Scientist: The target is a DUF1491 domain-containing protein from Alphaproteobacteria: MTEERLPTHLWVGAKIRYCDQQAISAMVRHKGERQSGAVILKLDLLDGRCKVLTQARDLDGNLGWMAAFRDGIVSNAEGEEYLARSIKRDPDVWIVEIEHRDGWHPFEGKEI

The starting minibinder is: QRLRRRAEAFRRDAERYARIFRRAREAAGDGDDGDFNLNNPDFRMILIFYIITLIIYIYLLLKL

In silico complex, binder last:
């Protein structure tokens, strides 16, 4: 049961709807492969900075999140460059942006 | 069956990483080697994850 994987487009859609219900801006910046595309989150802190999280799997096989940048928070320009590079190397990836001053996001999984 | 599902998850990860590296190699053949460079932190991190993923996948296959 817990091993059954939602198609990515449904998982992302559900989380965007959840953000909308909470009056939190969330959007798909890039649509990837519908069934199994990986997800990258851009968490816009609303002050010219962002945090970028990539999907990562722990040793037990559970999905979680890893910061793309060593320092965690970077300028929006640095974040956008990373996103552009990510799309180039893997066009199947989804990019979801969430705007929240605390860097909150609705996706399950621990930050590694 | 949990072991089999776990192995399948890592297999999918490995296939994704393999596609990323294949695309990077093809771009290098076209003279665009921006992502095919060990000095690039993005590339290094993905390579590390790919190696770890392959090791775990092989380990799980041996346990099946």
């Amino acid at each position: 049961m817990t091993e059954e994987r939602l198609p990515t487009h449904l998982w992302v859609g559900a989380k965007i709807r959840y953000c909308d219900q909470q009056a939190i801006s969330a959007m798909v910046r890039h649509k990837g492969e519908r069934q199994s595309g990986a997800v990258i989150l851009k968490l816009d802190l609303l002050d010219g900075r962002c945090k970028v999280l990539t999907q990562a799997r722990d040793l037990d096989g559970n999905l979680g999140w890893m910061a793309a940048f060593r320092d965690g928070i970077v300028s929006n320009a640095e974040g956008e460059e990373y996103l552009a590079r990510s799309i180039k190397r893997d066009p199947d990836v989804w990019i979801v942006e969430i705007e929240h001053r605390d860097g909150w996001h609705p996706f399950e999984g621990k930050e590694i | 069956q949990r072991l089999r599902r776990r192995a399948e998850a890592f297999r999918r990860d490995a296939e994704r990483y393999a596609r990323i590296f294949r695309r990077a190699r093809e771009a290098a053949g076209d003279g665009d080697d921006g992502d095919f460079n060990l000095n690039n932190p993005d590339f290094r991190m993905i390579l590390i994850f790919y190696i770890i993923t392959l090791i775990i996948y092989i380990y799980l296959l041996l346990k099946l």

Every structure and outcome here is a computed prediction, with no binding measured.

The first round puts glutamate in place of binder Asp42, in helix 2, which forms salt bridges with target Arg85 and Arg89 and rests against the latter. Is affinity enhanced over the starting template?

Colleague: Yes, predicted affinity is enhanced, and this becomes the template. Glu42 keeps both bridges and meets target Tyr82, while binder Phe36 settles against target Arg89. The longer side chain may reach the arginines more comfortably.

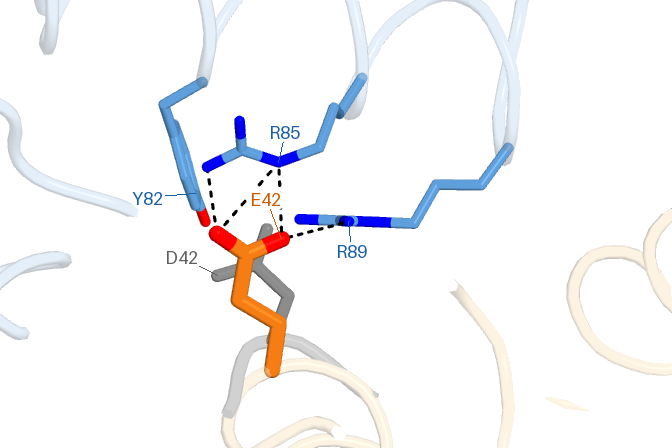
Glutamate (orange) in place of binder Asp42 (gray), with target Tyr82, Arg85 and Arg89 (blue). Each close-up shows one of several predicted models, with close polar atoms joined by dashes; the text goes by what most predictions agree on, which may be fewer bonds.

Scientist: Next is valine in place of binder Arg16, in helix 1, which touches target Ala38 and pairs with target Asp90. Is this a poorer binder?

Colleague: Yes, it is predicted to be poorer, so the template stays. Valine only grazes target Asp90, and probably lacks the length and charge this site needs.

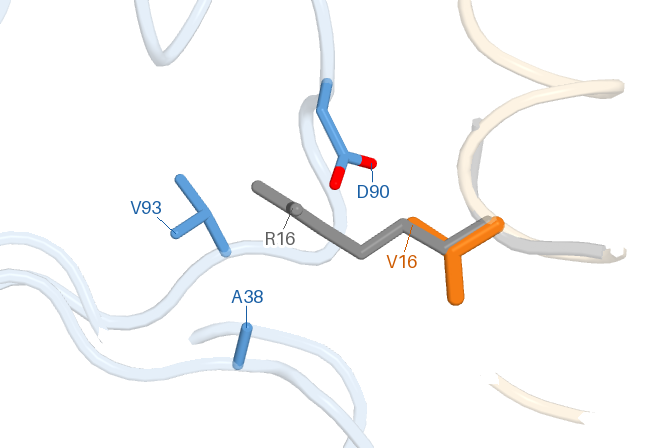
Valine in place of binder Arg16, with target Ala38, Asp90 and Val93.

Scientist: Now the binder takes tyrosine in place of both Arg6 and Phe10, and glutamine in place of both Ala9 and Glu42. On the target, Arg6 hydrogen-bonds to the Leu59 and Asp60 backbone, Ala9 touches Arg57, Phe10 covers Arg57, Leu59 and Gly61, and Glu42 bridges Arg85 and Arg89. Is association disrupted?

Colleague: Yes, severely in the prediction, and none is kept. No reliable binding arrangement emerges. Lost hydrogen bonds and salt bridges could contribute, but the mutations cannot be judged separately.

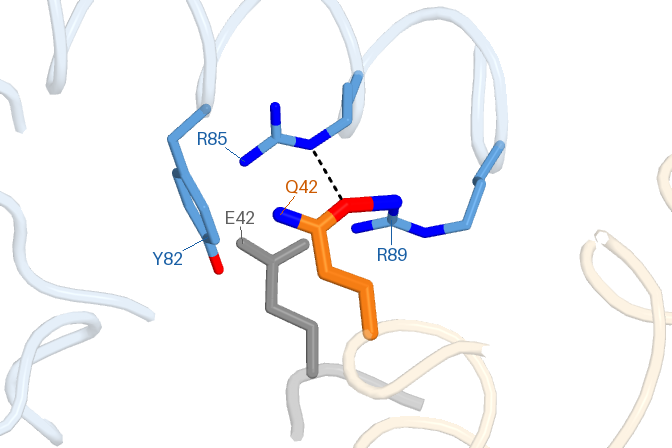
Glutamine in place of binder Glu42, with target Tyr82, Arg85 and Arg89.

Scientist: Consider isoleucine in place of binder Arg6, lysine in place of Arg12, arginine in place of Glu42 and valine in place of Ile52. Arg6 holds the target's Leu59–Asp60 loop, which Ile52 brushes; Arg12 lies near like-charged target Arg57; Glu42 holds the target's arginine pair. Is the binder weaker?

Colleague: Yes, far weaker as modelled, so the template stands. Its placement is uncertain. Arg42 could repel target Arg85 and Arg89, though that effect is not isolated.

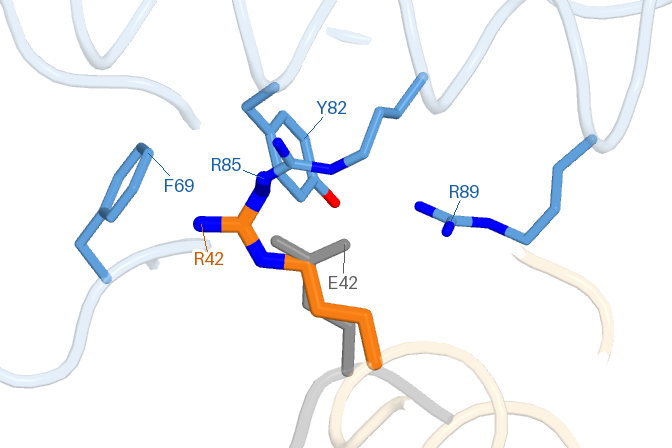
Arginine in place of binder Glu42, with target Phe69, Tyr82, Arg85 and Arg89.

Scientist: Take just valine in place of binder Glu42, which contacts target Tyr82, Arg85 and Arg89. Does it retain, exceed or fall short of the template's binding?

Colleague: Predicted binding falls short, and Glu42 stays. Valine still touches target Tyr82, and binder Asp35 takes over both salt bridges. An acid in the loop apparently cannot make up for the one on the helix.

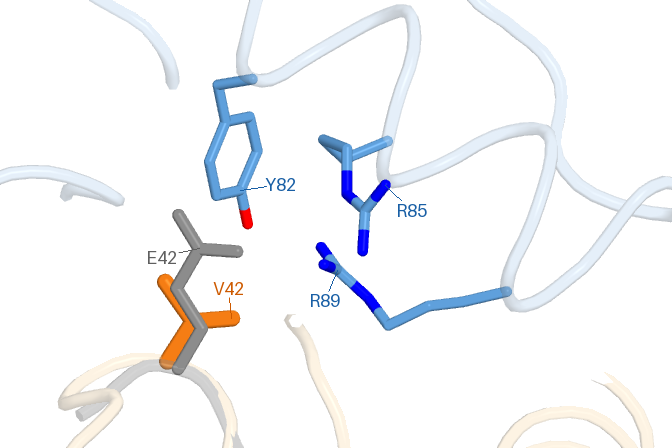
Valine in place of binder Glu42, with target Tyr82, Arg85 and Arg89.

Scientist: This round has methionine in place of binder Arg5, glutamate in place of Arg19, asparagine in place of Asp32 and arginine in place of Glu42. On the target, Arg5 skims Glu4, Arg19 pairs with Asp92, Asp32 skims Lys88, and Glu42 bridges both arginines. Is affinity enhanced?

Colleague: No, computed affinity is greatly diminished, and the set is dropped. No dependable complex is predicted. Both charge reversals would confront like charges on the target, a plausible but unproven cause.

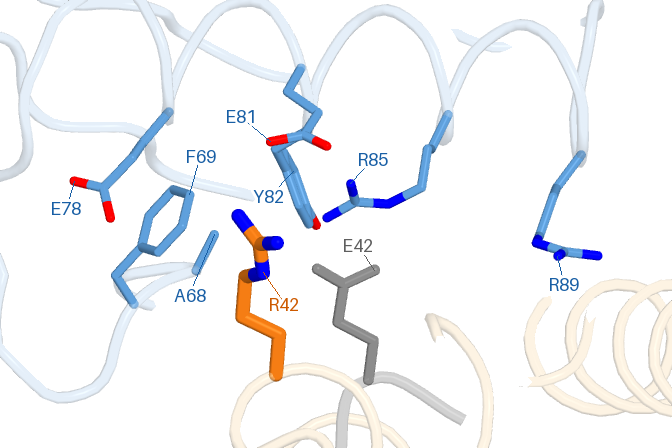
Arginine in place of binder Glu42, with target residues including Tyr82, Arg85 and Arg89.

Scientist: In binder helix 2, leucine goes in place of Phe49, which lies against target Met66, and serine in place of Thr53, which has no lasting contact. Is this a poorer binder?

Colleague: No, it is predicted to be better, and both mutations enter the template. Leu49 only brushes target Met66, and Ser53 stays unengaged. However, binder Met45 now packs against target Met66, and binder Arg16 against target Asp90. The smaller side chains may let the helices settle differently, though neither earns the credit alone.

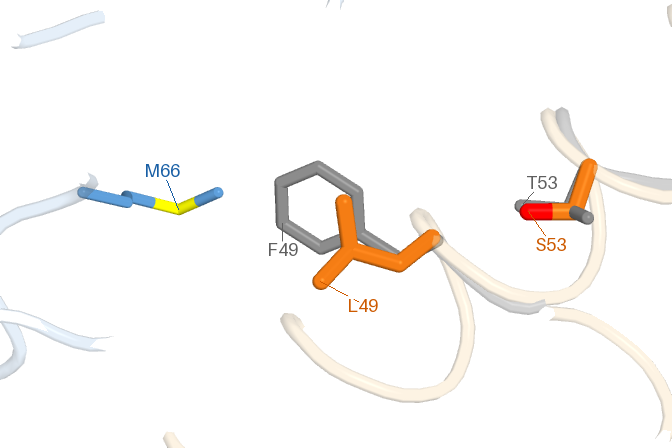
Leucine and serine in place of binder Phe49 and Thr53, with target Met66.

Scientist: Next come glutamate in place of binder Arg5, aspartate in place of Glu42, leucine in place of Ile46 and lysine in place of Leu49. On the target, Arg5 grazes Glu4, Glu42 bridges the arginines, Ile46 leans on Arg89 and Leu49 grazes Met66. Do they disrupt association?

Colleague: Yes, modelled association is badly disrupted, and the template holds. Asp42 keeps the bridges, and Lys49 hydrogen-bonds to target Thr54 and the Gln55 backbone. But Leu46 scarcely reaches target Arg89, and binder Arg16 and Phe36 lose their packing. The new hydrogen bonds seemingly cannot offset the looser fit.

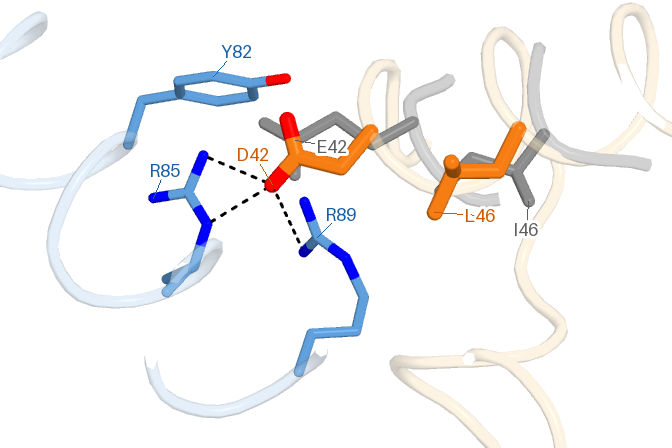
Aspartate and leucine in place of binder Glu42 and Ile46, with target Tyr82, Arg85 and Arg89.

Scientist: What about glutamate in place of binder Ala9 and proline in place of Asp13? Both original residues touch target Arg57, Asp13 with a salt bridge. Is the binder weaker?

Colleague: Yes, it is expected to be much weaker, so neither is kept. The binder cannot be placed with confidence. Proline removes the bridging acid and may distort helix 1, though Glu9 could also contribute.

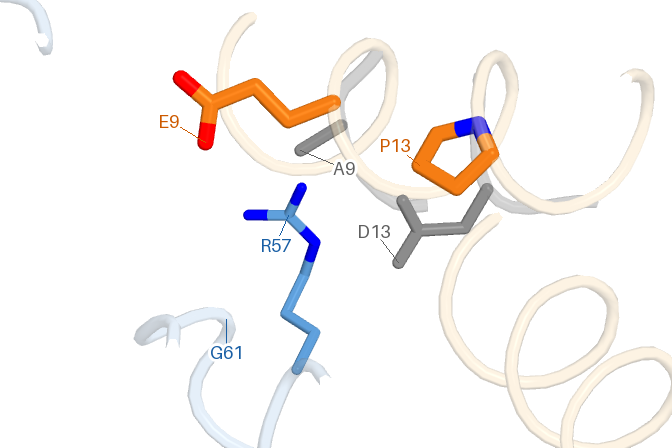
Proline and glutamate in place of binder Asp13 and Ala9, overlaid on the template's pose, with target Arg57 and Gly61.

Scientist: Now threonine goes in place of binder Arg19, the partner of target Asp92, and aspartate in place of Glu42, the partner of target Arg85 and Arg89. How does binding compare with the template's?

Colleague: It falls short in the prediction, and the pair is discarded. Thr19 makes no stable contact. Asp42 keeps both bridges and touches target Tyr82, but binder Arg16 and Phe36 again lose packing. Either mutation could be responsible.

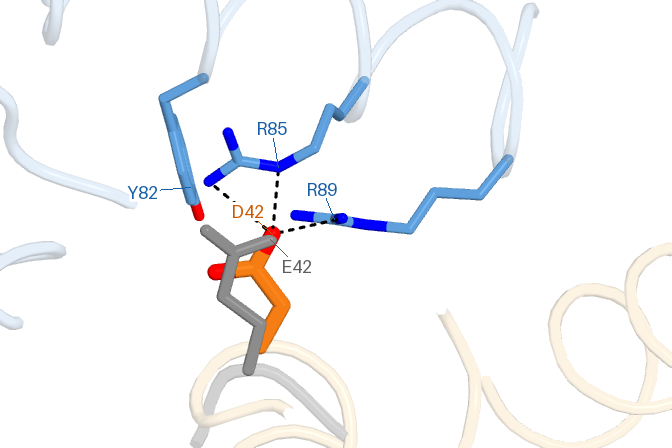
Aspartate in place of binder Glu42, with target Tyr82, Arg85 and Arg89.

Scientist: Aspartate in place of that same bridging Glu42 now accompanies arginine in place of binder Ala28, a helix 1 residue without steady contact. Is affinity enhanced?

Colleague: No, predicted affinity is diminished, leaving the template unchanged. Arg28 finds no partner, Asp42 keeps its bridges, and binder Arg16 loses its packing against target Asp90. Together with the first round, this suggests that the acid's length matters as well as its charge.

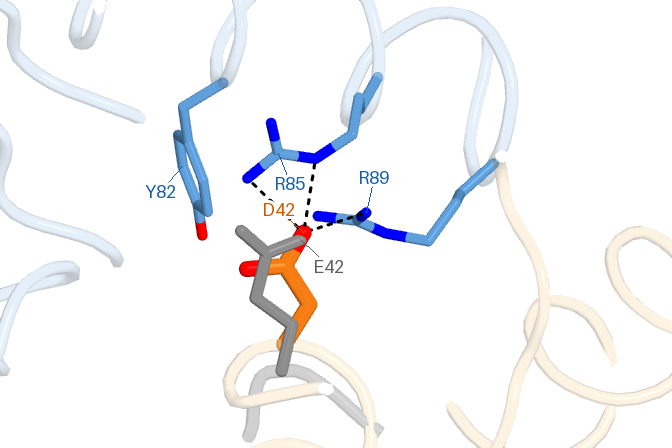
Aspartate in place of binder Glu42, beside target Tyr82, Arg85 and Arg89.

Scientist: Here we have isoleucine in place of binder Arg6, glycine in place of Ala9, glutamate in place of Asp32 and serine in place of Ile48. Arg6 hydrogen-bonds to the target's Asp60 backbone, Ala9 touches target Arg57, and the others currently lack steady contacts. Is this a poorer binder?

Colleague: No, it is modelled as better and becomes the template. Ile6 and Gly9 make only glancing contacts, and Ser48 has no steady one. In the binder's loop, Glu32 bridges to target Lys88 and Asp33 to target Arg89, while Leu49 in helix 2 meets target Ala56. These gains may outweigh losing binder Arg16's packing on target Asp90 and binder Arg19's salt bridge, but no mutation is isolated.

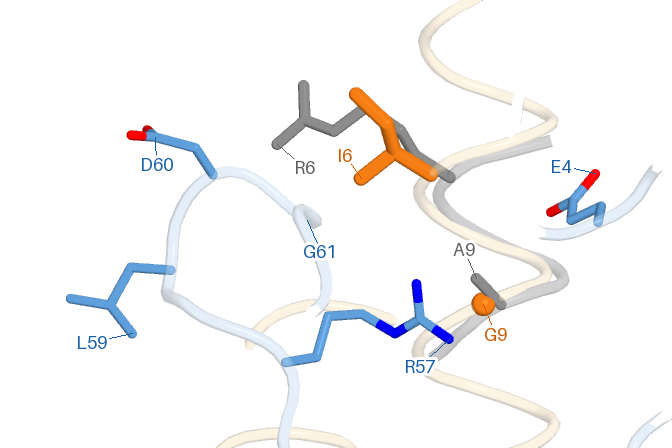
Isoleucine and glycine in place of binder Arg6 and Ala9, with target Glu4, Arg57, Leu59, Asp60 and Gly61.

Scientist: Does histidine in place of binder Ile20, which rests on target Arg89 and Asp90 from helix 1, disrupt association?

Colleague: Yes, predicted association is sharply disrupted, so Ile20 stays. No trustworthy arrangement remains to inspect. A flat, polar ring probably fits poorly where a branched hydrocarbon meets the nonpolar parts of those residues.

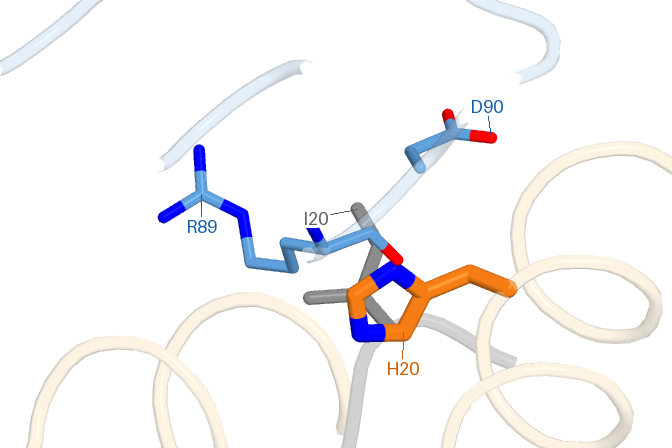
Histidine in place of binder Ile20, with target Arg89 and Asp90.

Scientist: Binder Arg12 now pairs with target Glu4 while lying near target Arg57. Does methionine in its place make a weaker binder?

Colleague: No, computed binding is about unchanged, and the template keeps Arg12. Methionine grazes target Ser36, and binder Arg16 regains its packing on target Asp90. Losing an attraction and a repulsion together may roughly cancel.

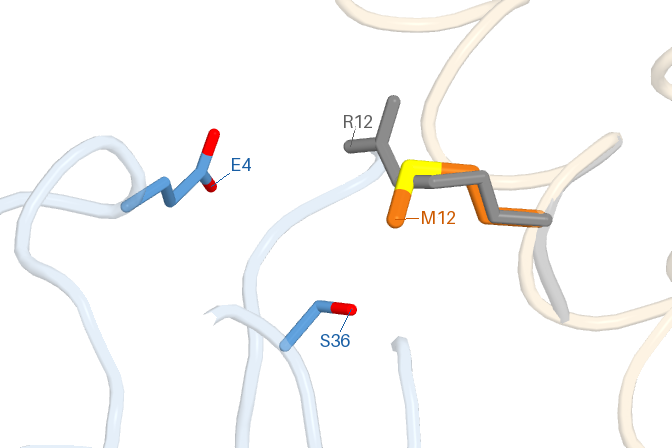
Methionine in place of binder Arg12, with target Glu4 and Ser36.

Scientist: With glycine in place of binder Phe36, the loop residue lying against target Arg89, does binding match, exceed or fall short of the template's?

Colleague: It is predicted to fall short, so Phe36 remains. Glycine makes no lasting contact, and binder Asp33, Leu49 and Ile56 lose interactions, although binder Arg19 and Ile46 regain theirs. The ring may both cover the arginine and steady the loop.

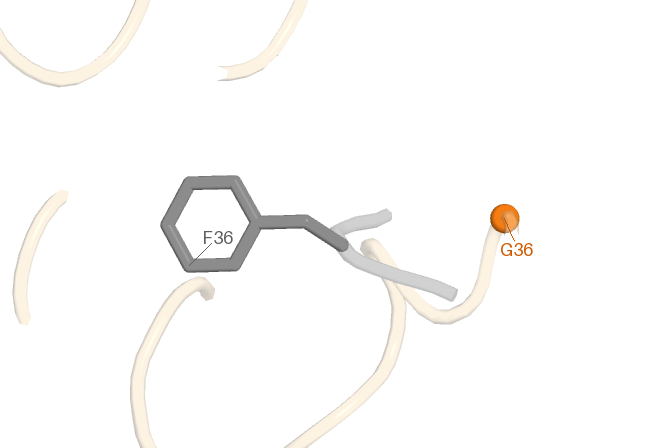
Glycine in place of binder Phe36, with the old binder overlaid on the new pose and no target residue near enough to draw.

Scientist: Consider asparagine in place of binder Arg5, histidine in place of Arg12, glycine in place of Ile20 and tryptophan in place of Ile56. On the target, Arg5 brushes Glu4, Arg12 pairs with it, Ile20 covers Arg89 and Asp90, and Ile56 touches Leu59. Is affinity enhanced?

Colleague: No, modelled affinity is diminished, and none carries forward. Trp56 adds a hydrogen bond to the target's Leu59 backbone, but Asn5, His12 and Gly20 make little or no contact. Other contacts come and go. Losing Ile20's packing is one plausible contributor.

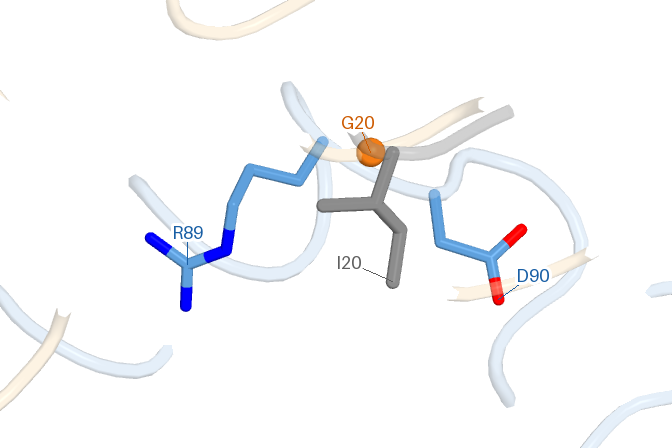
Glycine in place of binder Ile20, with target Arg89 and Asp90.

Scientist: Which design is best overall?

Colleague: The template from the twelfth round, predicted to bind far better than the start. It carries Ile6, Gly9, Glu32, Glu42, Ser48, Leu49 and Ser53: QRLRRIAEGFRRDAERYARIFRRAREAAGDGEDGDFNLNNPEFRMILSLYIISLIIYIYLLLKL

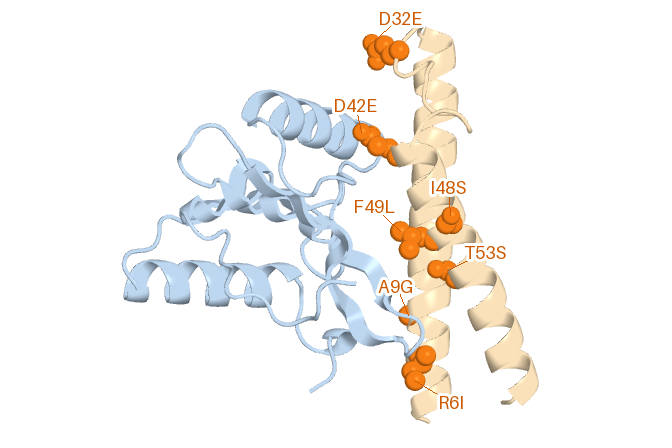
The final complex, with the target pale blue, the binder pale orange and side chains that differ from the start as orange spheres.

Scientist: What does this target want from a binder?

Colleague: The predictions favor acids facing target Arg85, Lys88 and Arg89: glutamate at binder position 42, supported by Glu32 and Asp33. They also favor nonpolar packing around target Arg89 from binder Ile20 and Phe36, and a long, positive Arg16 reaching target Asp90. Binder Phe10 and Asp13 hold target Arg57, while hydrophobic Met45, Leu49 and Ile56 meet target Met66, Ala56 and Leu59, though no single mutation tests these. Binder position 12 tolerates methionine.

On the binder, the predictions argue against shortening or neutralizing Glu42, and against valine at 16, histidine at 20 or glycine at 36. Less directly, they disfavor a positive charge at 42 and proline within helix 1.